User: The target is the molybdopterin synthase sulfur carrier subunit from Ogataea, with this sequence: MVAVAIEYFGPAKTYTNGVAHERVELTEPATLNTLIQHVGRSYSSEFAQYIVSSCGVVVNEDYVETERIGIEFFGKNIALQSGDVVGIIPPVSSG

The starting design is an antibody Fv: VH: EVQLVESGGGLVQPGGSLRLSCAASGLTSSSNYRSWVRQAPGKGLEWVSVFVYRIATDNADSVKGRFTISRDNSKNTLYLQMNSLRAEDTAVYYCARYSGDQAMDVWGQGTTVTVSS VL: DIQMTQSPSSLSASVGDRVTITCRASQSIGNNLNWYQQKPGKAPKLLIYAASNLESGVPSRFSGSGSGTDFTLTISSLQPEDFAIYYCQEDGQYSYSGTFGPGTKVDIK

The two are predicted to dock like this:
């Protein structure tokens, strides 16, 4: 088990009903992909798709570049370790 | 310990421009989630603008189209470019950073902007 | 945008009094509410985050409670250094905005 923290910024909290951060335990191998799929099961598949298609992601405050082809490929090569902090940062809505 | 220092305030005529700076320093300082908050004389606190990890920025409706927040890519300095200034923009401008719990746990001492003829 | 109100707008109290300040959000914000103290000529200081958590270094006489739309800051025994203006702030559930309440001034009686 790999224990990570996830932080939800701004409009992401609409999908989490106001939860701003939480601790998540992941089975190995733990990757950004497995974390986002866990988020989809915990809240909604719509939220997982929103993260993959539209949100910026940081790991330990460093911006992550990853392919946004679909949830199956998102963050697949980005390994997570216990104590990592992942941030979910939606785009600004124009309105 | 993280410290924030604002600069760039001053007296400017209506319609003018100023650029405020917020320099972050400290042994463990990396402040990628910061905001500008202003306070007009004798008034309350008003959120103005936010910068979120190079990924997102947003501005209060009262300053949209006139104010732009940005960061020096290689430095811990956040900027607020203020254009088309109006008398109601007169305030002390604070820079603040957000904690992991999304509260403003570090504030600068503020820089004063006065917009008057 | 979320609108924030505070009550009362001002109050006078004596050292040792129990002081209660309320804050209301126009929509539910869960526990995403912060409290700040501001003294004249100084920057605000964080007191309470996530509605009820005491910031490190803040005296235990300060406490926060509430969730959803209604929140309370309590000072159990007012001290001379507590005379200030207190602001609540929602920390953005629907947008990146962080709207402050109008403030409550606590004056010496």
């Amino acid at each position: 088990m790999v224990a990570v923290a996830i932080e939800y910024f701004g409009p992401a909290k609409t999908y989490t009903n106001g939860v701003a951060h939480e601790r998540v335990e992941l089975t190995e191998p733990a990757t950004l992909n497995t974390l986002i799929q866990h988020v989809g099961r915990s809240y909604s598949s719509e939220f997982a798709q929103y993260i993959v298609s539209s949100c910026g992601v940081v790991v330990n405050e460093d911006y992550v570049e990853t392919e946004r082809i679909g949830i199956e490929f998102f963050g697949k090569n980005i390994a997570l370790q216990s104590g990592d902090v992942v941030g979910i940062i939606p785009p600004v809505s124009s309105g | 310990e993280v410290q924030l220092v604002e600069s760039g305030g001053g007296l400017v005529q209506p319609g003018g421009s100023l650029r405020l700076s917020c320099a972050a320093s400290g042994l463990t300082s990396s402040s990628n989630y910061r905001s500008w908050v202003r306070q007009a004389p004798g008034k309350g606190l008003e959120w103005v603008s936010v910068f979120v990890y190079r990924i997102a920025t947003d501005n209060a409706d009262s300053v949209k189209g006139r104010f732009t927040i940005s960061r020096d890519n290689s430095k811990n300095t956040l900027y607020l470019q203020m254009n088309s200034l109006r008398a109601e923009d007169t305030a002390v401008y604070y820079c603040a950073r957000y904690s992991g719990d999304q509260a403003m746990d570090v504030w600068g001492q503020g820089t004063t902007v006065t917009v008057s003829s | 945008d979320i609108q924030m109100t505070q009550s009362p707008s001002s109050l006078s109290a004596s050292v040792g009094d129990r002081v209660t300040i309320t804050c209301r959000a126009s929509q539910s914000i869960g526990n995403n509410l912060n409290w700040y103290q501001q003294k004249p000529g100084k920057a605000p200081k964080l007191l309470i985050y996530a509605a009820s958590n005491l910031e490190s270094g803040v005296p235990s006489r300060f406490s926060g409670s509430g969730s959803g739309t209604d929140f309370t800051l309590t000072i159990s025994s007012l001290q001379p250094e507590d005379f200030a203006i207190y602001y609540c702030q929602e920390d953005g559930q629907y947008s990146y905005s962080g709207t402050f309440g109008p403030g409550t001034k606590v004056d010496i009686k």

How does it sit on the target?

Model: Every structure and every gain, loss or unchanged outcome described here is computed, not measured. H: and L: mark the binder's heavy and light chains, numbered sequentially, and residues without a prefix belong to the target.

H:Val52, H:Tyr53 and H:Ile55 of CDR-H2 cover a largely hydrophobic patch made of Phe9, Val58, Tyr63 and Ile89. Beside them, L:Tyr96 of CDR-L3 lies against Phe9, Gly10, Pro11, Pro90 and Val92. The rest is more polar. Lys13, on a target helix, hydrogen bonds to H:Gln102 and the backbone of L:Asp91 and L:Gly92, while H:Asp101 bonds to His21 and L:Asn32 to the Gly18 backbone.

User: What happens with asparagine in place of L:Tyr96?

Model: The swap is predicted to be severely damaging. Tyrosine spans the surface from Phe9 to Val92 and hydrogen bonds to the Pro90 backbone. With asparagine, the binder cannot be placed reliably, so there are no new contacts to inspect. A small amide probably cannot fill the space the ring leaves.

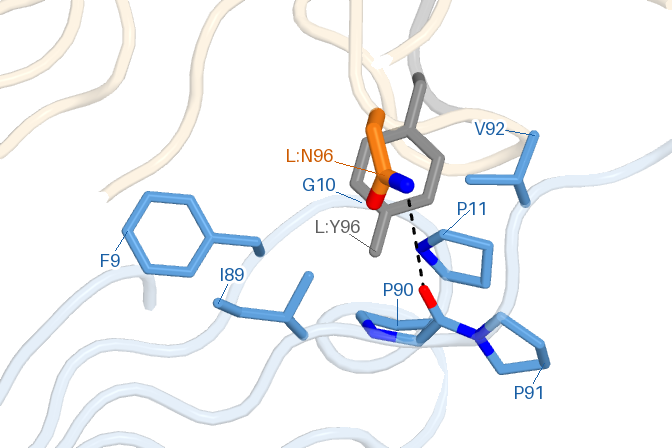
Asparagine in place of L:Tyr96 near Phe9, Pro11, Pro90 and Val92, with the old side chain gray, the new one orange and target residues blue. The close-ups each come from a single predicted structure, whose polar contacts are dashed; the description keeps to bonds found in a majority of the models.

User: How about threonine in place of H:Ser30, tyrosine in place of H:Asp58 and glutamate in place of H:Asp101?

Model: Together they are expected to hurt. H:Tyr58 adds a hydrogen bond to the Val92 backbone, and H:Thr30 only grazes Glu61, as serine does. However, the longer H:Glu101 loses the bond to His21, and the backbone bond from L:Gln93 to Thr14 disappears. These losses may outweigh the gain, though no single swap can be blamed.

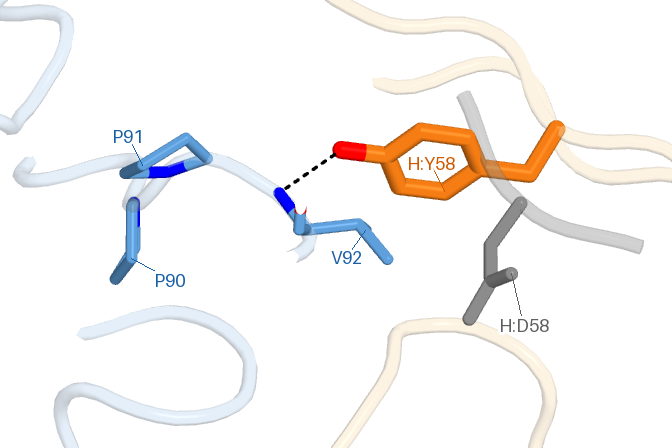
Tyrosine in place of H:Asp58, beside Pro90, Pro91 and Val92.

User: And valine in place of L:Gln93?

Model: The predicted effect is positive, and this variant becomes the best design so far. Valine stays against Lys13 but gives up glutamine's contact with Gly18 and the backbone bond to Thr14. The gains come elsewhere: L:Asn32 bonds to Lys13, L:Tyr94 meets Thr14 and H:Arg54 meets Tyr63, although H:Asp101 lets go of His21. A compact, branched side chain may help CDR-L3 settle against the helix.

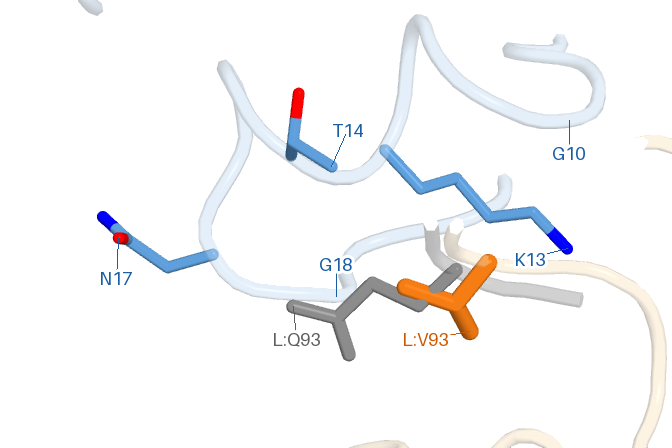
Valine in place of L:Gln93, with Lys13, Thr14 and Gly18.

User: With that valine kept, what does isoleucine in place of L:Asn32 do?

Model: It is expected to hurt badly. This CDR-L1 asparagine hydrogen bonds to Lys13 and the Gly18 backbone. Isoleucine touches both residues but has no polar group to offer them, which probably leaves their own polar groups poorly satisfied. H:Arg54 also parts from Tyr63.

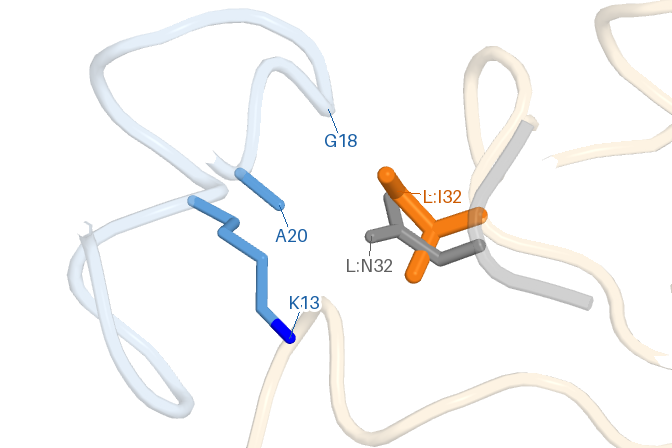
Isoleucine in place of L:Asn32, near Lys13, Gly18 and Ala20.

User: What about leucine in place of L:Val93?

Model: The predicted effect is strongly negative. Leucine still rests on Lys13, but the lysine loses its hydrogen bonds to L:Asn32 and the L:Gly92 backbone. A salt bridge from L:Asp91 to Lys13 and the restored bond from H:Asp101 to His21 do not compensate. Since valine and leucine are both hydrophobic, shape seems to matter here, with the longer chain perhaps disturbing the lysine's surroundings.

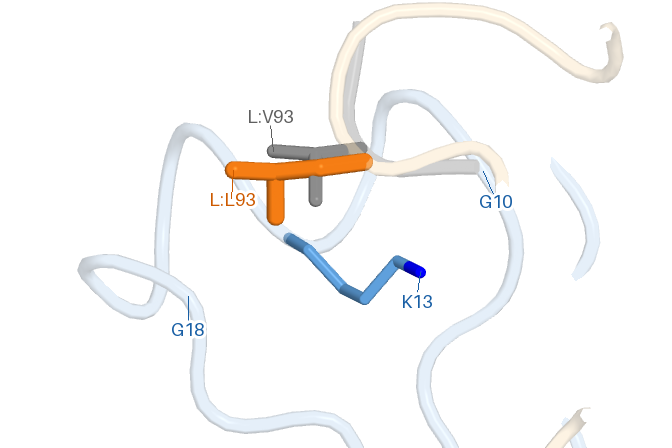
Leucine in place of L:Val93, near Gly10, Lys13 and Gly18.

User: Suppose there is glutamate in place of H:Gly100, tyrosine in place of L:Gly30 and serine in place of L:Asn32?

Model: That combination is predicted to be advantageous, and all three swaps join the best design so far. L:Tyr30 covers Asn17 and Gly18, where glycine has no lasting contact. L:Ser32 retains the bond to the Gly18 backbone, though not the one to Lys13. In CDR-H3, H:Glu100 leans on His21 and H:Asp101 bonds to it again. The added surface may outweigh placing H:Glu100 near the similarly charged Glu7, but the credit cannot be divided among the swaps.

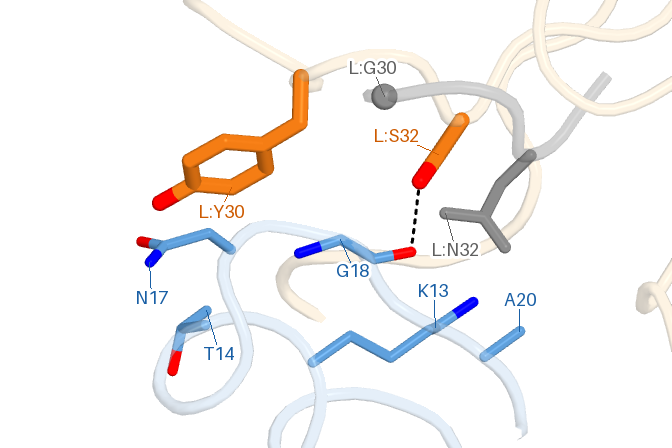
Serine in place of L:Asn32 and tyrosine in place of L:Gly30, with Lys13, Asn17 and Gly18.

User: How does phenylalanine in place of L:Tyr30 fare?

Model: It is predicted to be tolerated, with no clear gain, so tyrosine stays. Either ring covers Asn17 and Gly18, suggesting that the hydroxyl contributes little on this loop.

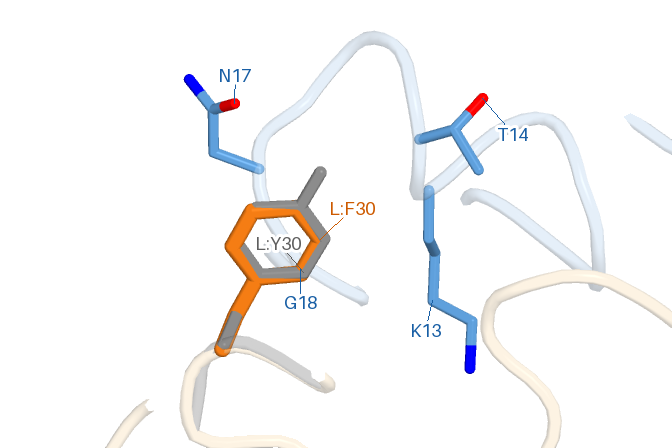
Phenylalanine in place of L:Tyr30, beside Asn17 and Gly18.

User: What of aspartate in place of H:Gln102, tryptophan in place of L:Tyr30 and phenylalanine in place of L:Tyr94?

Model: This variant is expected to hurt. H:Asp102 forms a salt bridge with Lys13 but loses glutamine's bond to the Tyr8 backbone and its contact with Ala20. L:Trp30 extends to Thr14, which L:Phe94 still touches. The bonds from L:Ser32 to Gly18 and L:Gly92 to Lys13 vanish, so the new charge pair may not repay the wider loss of hydrogen bonding.

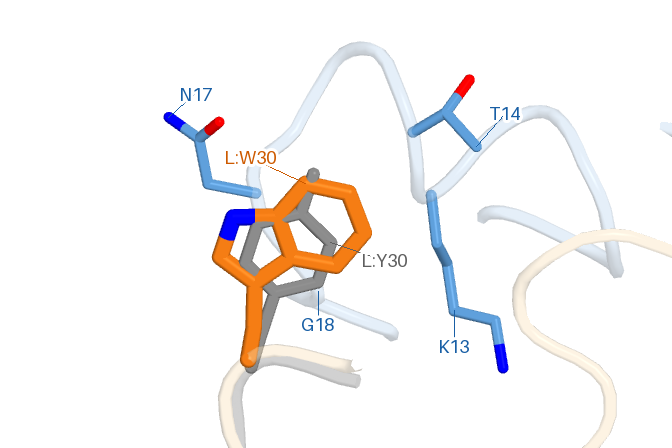
Tryptophan in place of L:Tyr30, with Thr14, Asn17 and Gly18.

User: And alanine in place of L:Gly92?

Model: The predicted effect is neutral, and glycine is retained. This position bonds to Lys13 through its backbone, which alanine does too, and there appears to be room for the methyl group.

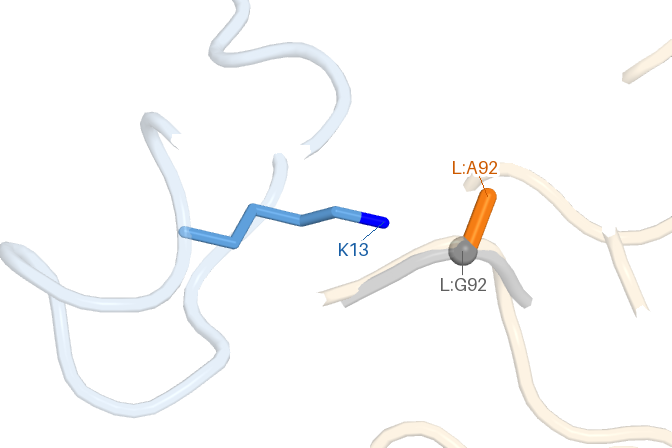
Alanine in place of L:Gly92, next to Lys13.

User: What comes of proline in place of H:Tyr53, tyrosine in place of H:Asp58 and serine in place of L:Tyr30?

Model: The set is predicted to be highly damaging, and no dependable binding arrangement emerges. It removes the heavy-chain ring lying on Phe9, Val58, Glu61 and Ile89 and the light-chain ring on Asn17 and Gly18, while adding bulk by Val92. Proline could also distort CDR-H2, but these possible causes cannot be separated.

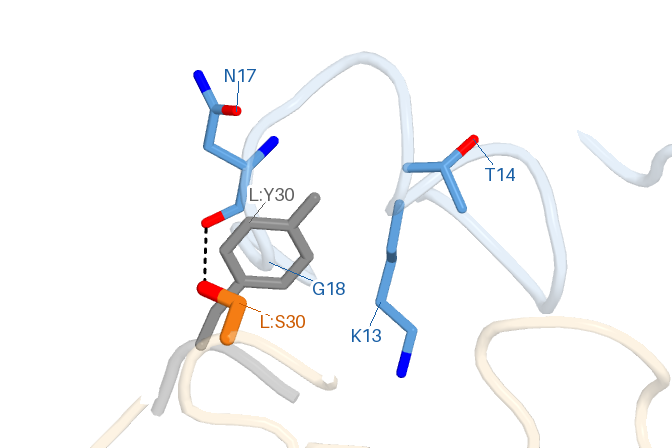
Serine in place of L:Tyr30, shown with Asn17 and Gly18.

User: How about threonine in place of L:Tyr30, asparagine in place of L:Tyr94 and phenylalanine in place of L:Tyr96?

Model: These are expected to hurt a great deal. L:Thr30 keeps Asn17 but not Gly18, and L:Asn94 hardly reaches Thr14. L:Phe96 stays on the hydrophobic patch but loses Gly10, Pro11 and the bond to Pro90, consistent with its missing hydroxyl. L:Ser32 and L:Gly92 lose their bonds too. Although H:Tyr53 gains one to Glu7, the light chain's contacts thin out broadly, which probably explains the result.

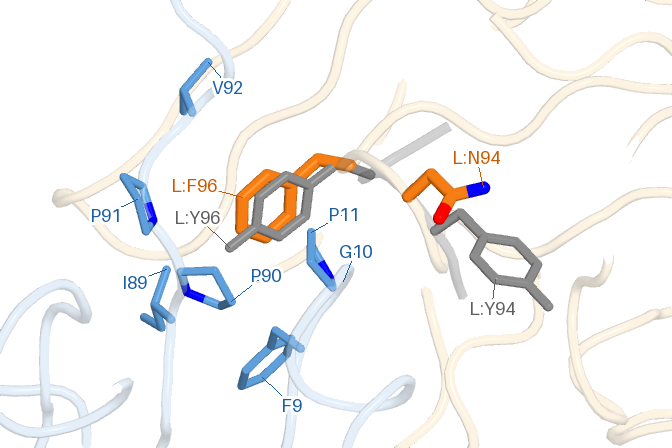
Phenylalanine in place of L:Tyr96 and asparagine in place of L:Tyr94, with Phe9, Pro11, Pro90 and Val92.

User: What about isoleucine in place of H:Val52, lysine in place of H:Tyr53 and tryptophan in place of H:Gln102?

Model: Their predicted effect is sharply negative. H:Lys53 keeps tyrosine's neighbors and adds a salt bridge to Glu7, but H:Ile52 loses Ile89. H:Trp102 rests on Phe9 without glutamine's bonds to Tyr8 and Lys13, and L:Ser32 no longer bonds to Gly18. A bulky indole may fit this polar spot poorly, though the other swaps could share the blame.

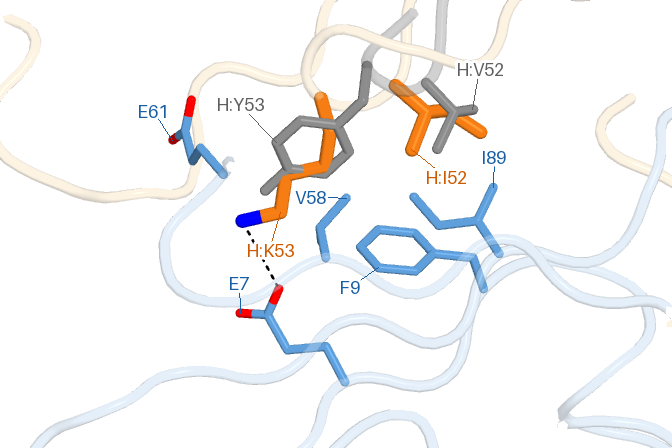
Lysine in place of H:Tyr53 and isoleucine in place of H:Val52, with Glu7, Phe9, Val58 and Ile89.

User: And phenylalanine in place of H:Thr57, serine in place of L:Gly92 and glutamine in place of L:Tyr96?

Model: This variant is predicted to be damaging. L:Gln96 holds none of tyrosine's contacts, L:Ser92 loses the backbone bond to Lys13, and H:Phe57, like threonine, only skims the target. The binder shifts, gaining bonds from H:Tyr33 and H:Tyr53 to Glu7 while H:Val52 and H:Ile55 leave Ile89 and H:Asp58 leaves Val92. Reduced hydrophobic cover is a plausible cause.

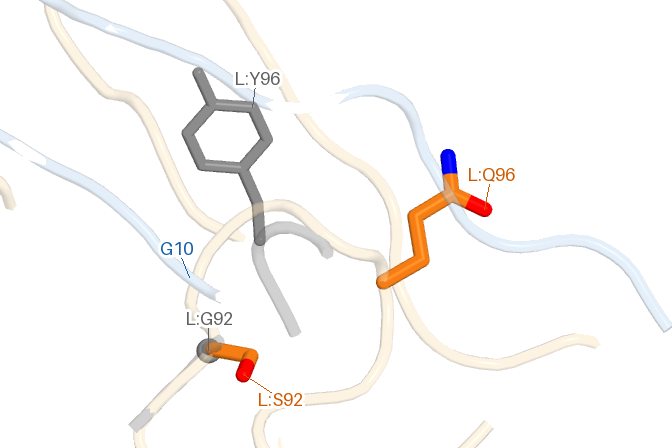
Glutamine in place of L:Tyr96 and serine in place of L:Gly92 near Gly10, with the earlier binder overlaid on the variant's pose.

User: What does tyrosine in place of L:Ser95 do?

Model: It is expected neither to help nor to hurt, so serine remains. Serine just brushes Gly10 and Pro11, and tyrosine just brushes Gly10. The ring apparently finds little extra surface to cover.

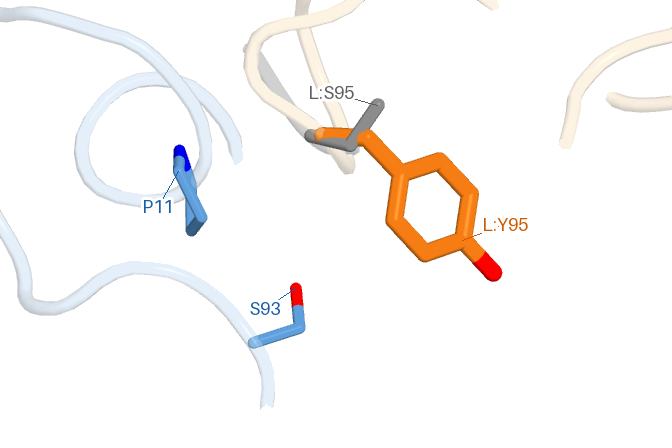
Tyrosine in place of L:Ser95, with the target's Pro11 and Ser93.

User: Suppose there is tyrosine in place of H:Glu100, tyrosine in place of L:Asn31 and aspartate in place of L:Gly92?

Model: The trio is predicted to be tolerated, but brings no advance and is not carried forward. H:Tyr100 lies against Glu7 and His21 without glutamate's charge conflict, while L:Tyr31 remains peripheral. Meanwhile, L:Asp92 loses the backbone bond to Lys13 and L:Ser32 its bond to Gly18. Gains and losses may roughly cancel.

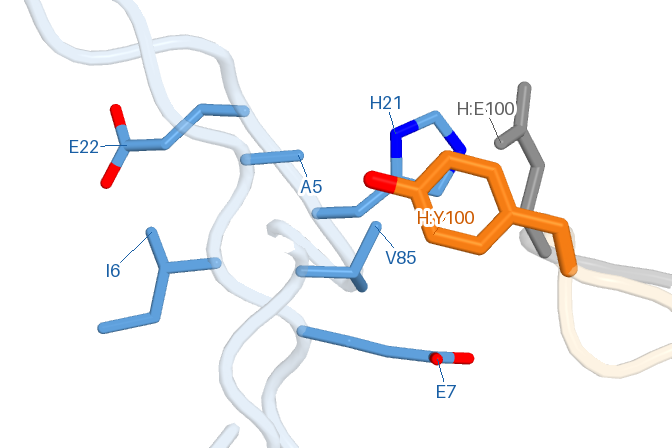
Tyrosine in place of H:Glu100, near Glu7 and His21.

User: How does isoleucine in place of L:Tyr96 fare?

Model: The predicted effect is negative. Isoleucine scarcely reaches Gly10 and Val92, giving up tyrosine's broad contact and its bond to Pro90, and L:Ser32 loses its bond as well. New bonds from H:Tyr53 to Glu7 and between the L:Gly92 and Gly10 backbones do not make up the difference. Hydrophobic character alone seems insufficient here.

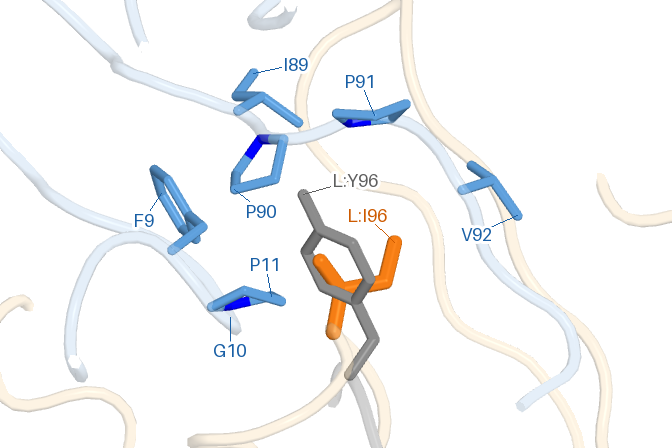
Isoleucine in place of L:Tyr96, with Phe9, Gly10, Pro90 and Val92.

User: And histidine in place of H:Gln102?

Model: This swap is expected to help, and it enters the best design so far. Histidine gives up the bond to the Tyr8 backbone but keeps the bond to Lys13 and the contact with Ala20. It adds a hydrogen bond to Glu7 and lies against Glu7 and Phe9, while the charge of H:Glu100 no longer sits close to Glu7. A small ring able to both donate and accept hydrogen bonds probably suits a site bordered by an acid, a base and an aromatic residue.

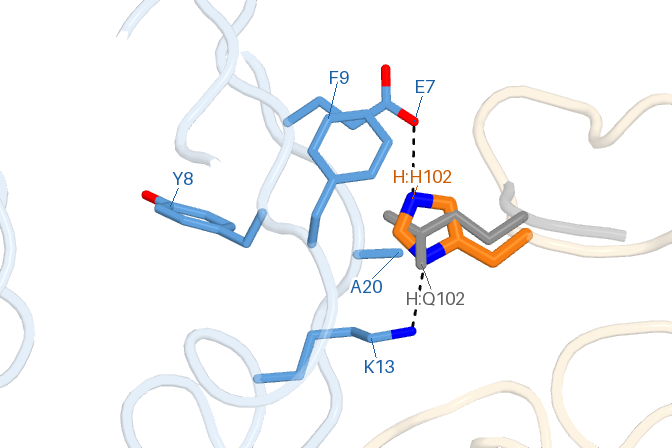
Histidine in place of H:Gln102, among Glu7, Tyr8, Phe9, Lys13 and Ala20.

User: What happens with tryptophan in place of H:Ala56, tryptophan in place of L:Asp91 and histidine in place of L:Tyr94?

Model: The combination is predicted to be very damaging. H:Trp56 reaches Ile89, Pro91 and Val92, whereas alanine makes only glancing contact, but H:Val52 and H:Ile55 come off Ile89. L:Trp91 keeps the backbone bond to Lys13 while losing the salt bridge that aspartate makes in the best design so far, and L:His94 largely withdraws from Thr14. The added bulk seems to displace useful contacts, though no swap is isolated.

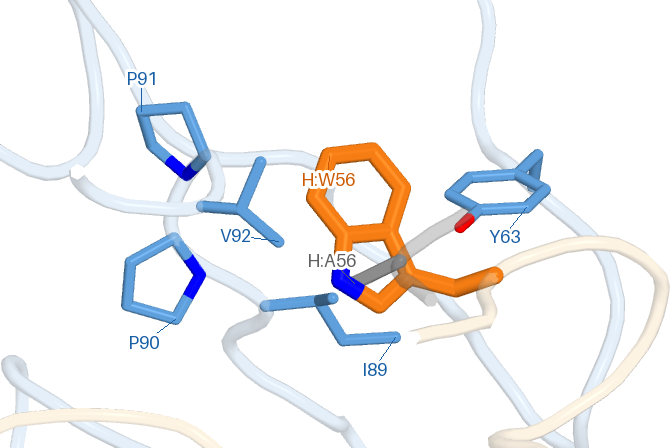
Tryptophan in place of H:Ala56, with Ile89, Pro91 and Val92.

User: Which design comes out best overall?

Model: It is the variant that introduces H:His102, with this sequence: VH: EVQLVESGGGLVQPGGSLRLSCAASGLTSSSNYRSWVRQAPGKGLEWVSVFVYRIATDNADSVKGRFTISRDNSKNTLYLQMNSLRAEDTAVYYCARYSEDHAMDVWGQGTTVTVSS VL: DIQMTQSPSSLSASVGDRVTITCRASQSIYNSLNWYQQKPGKAPKLLIYAASNLESGVPSRFSGSGSGTDFTLTISSLQPEDFAIYYCQEDGVYSYSGTFGPGTKVDIK

It also carries H:Glu100, L:Tyr30, L:Ser32 and L:Val93. Relative to the starting design, the predicted effect is strongly positive, and the interface is modelled with confidence.

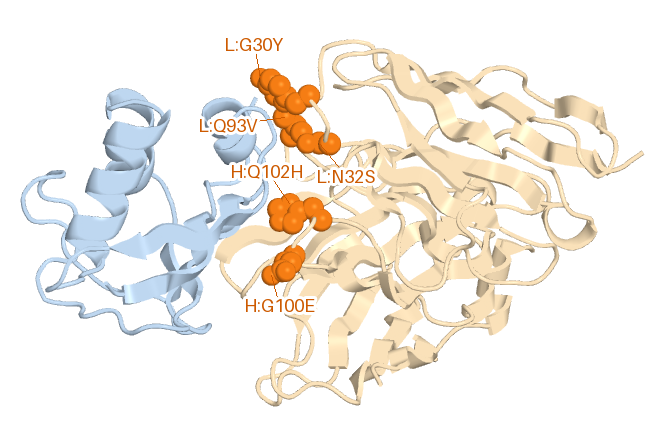
The whole final complex, with the target pale blue, the binder pale orange and side chains that differ from the start as orange spheres.

User: So what does this target want from a binder?

Model: The predictions favor broad cover of the surface around Phe9, Ile89 and Val92. L:Tyr96 supplies a ring and a hydrogen bond to the Pro90 backbone, and every variant replacing it fares worse. H:Tyr33, H:Val52, H:Tyr53 and H:Ile55 complete that cover, though their individual contributions are untested.

Around Lys13, the predictions favor compact shapes and polar partners: histidine at H:102, valine at L:93, the acid of L:Asp91 and the neighboring CDR-L3 backbone. Along Asn17 and Gly18, they favor a small hydrogen-bonding side chain at L:32 together with tyrosine or phenylalanine at L:30. There is some latitude too, with alanine accepted at L:92 and tyrosine at L:95.

They argue against isoleucine at L:32, leucine at L:93 and smaller side chains at L:96. They also give little reward to a new salt bridge or a large ring when established hydrogen bonds and packing are lost along the way.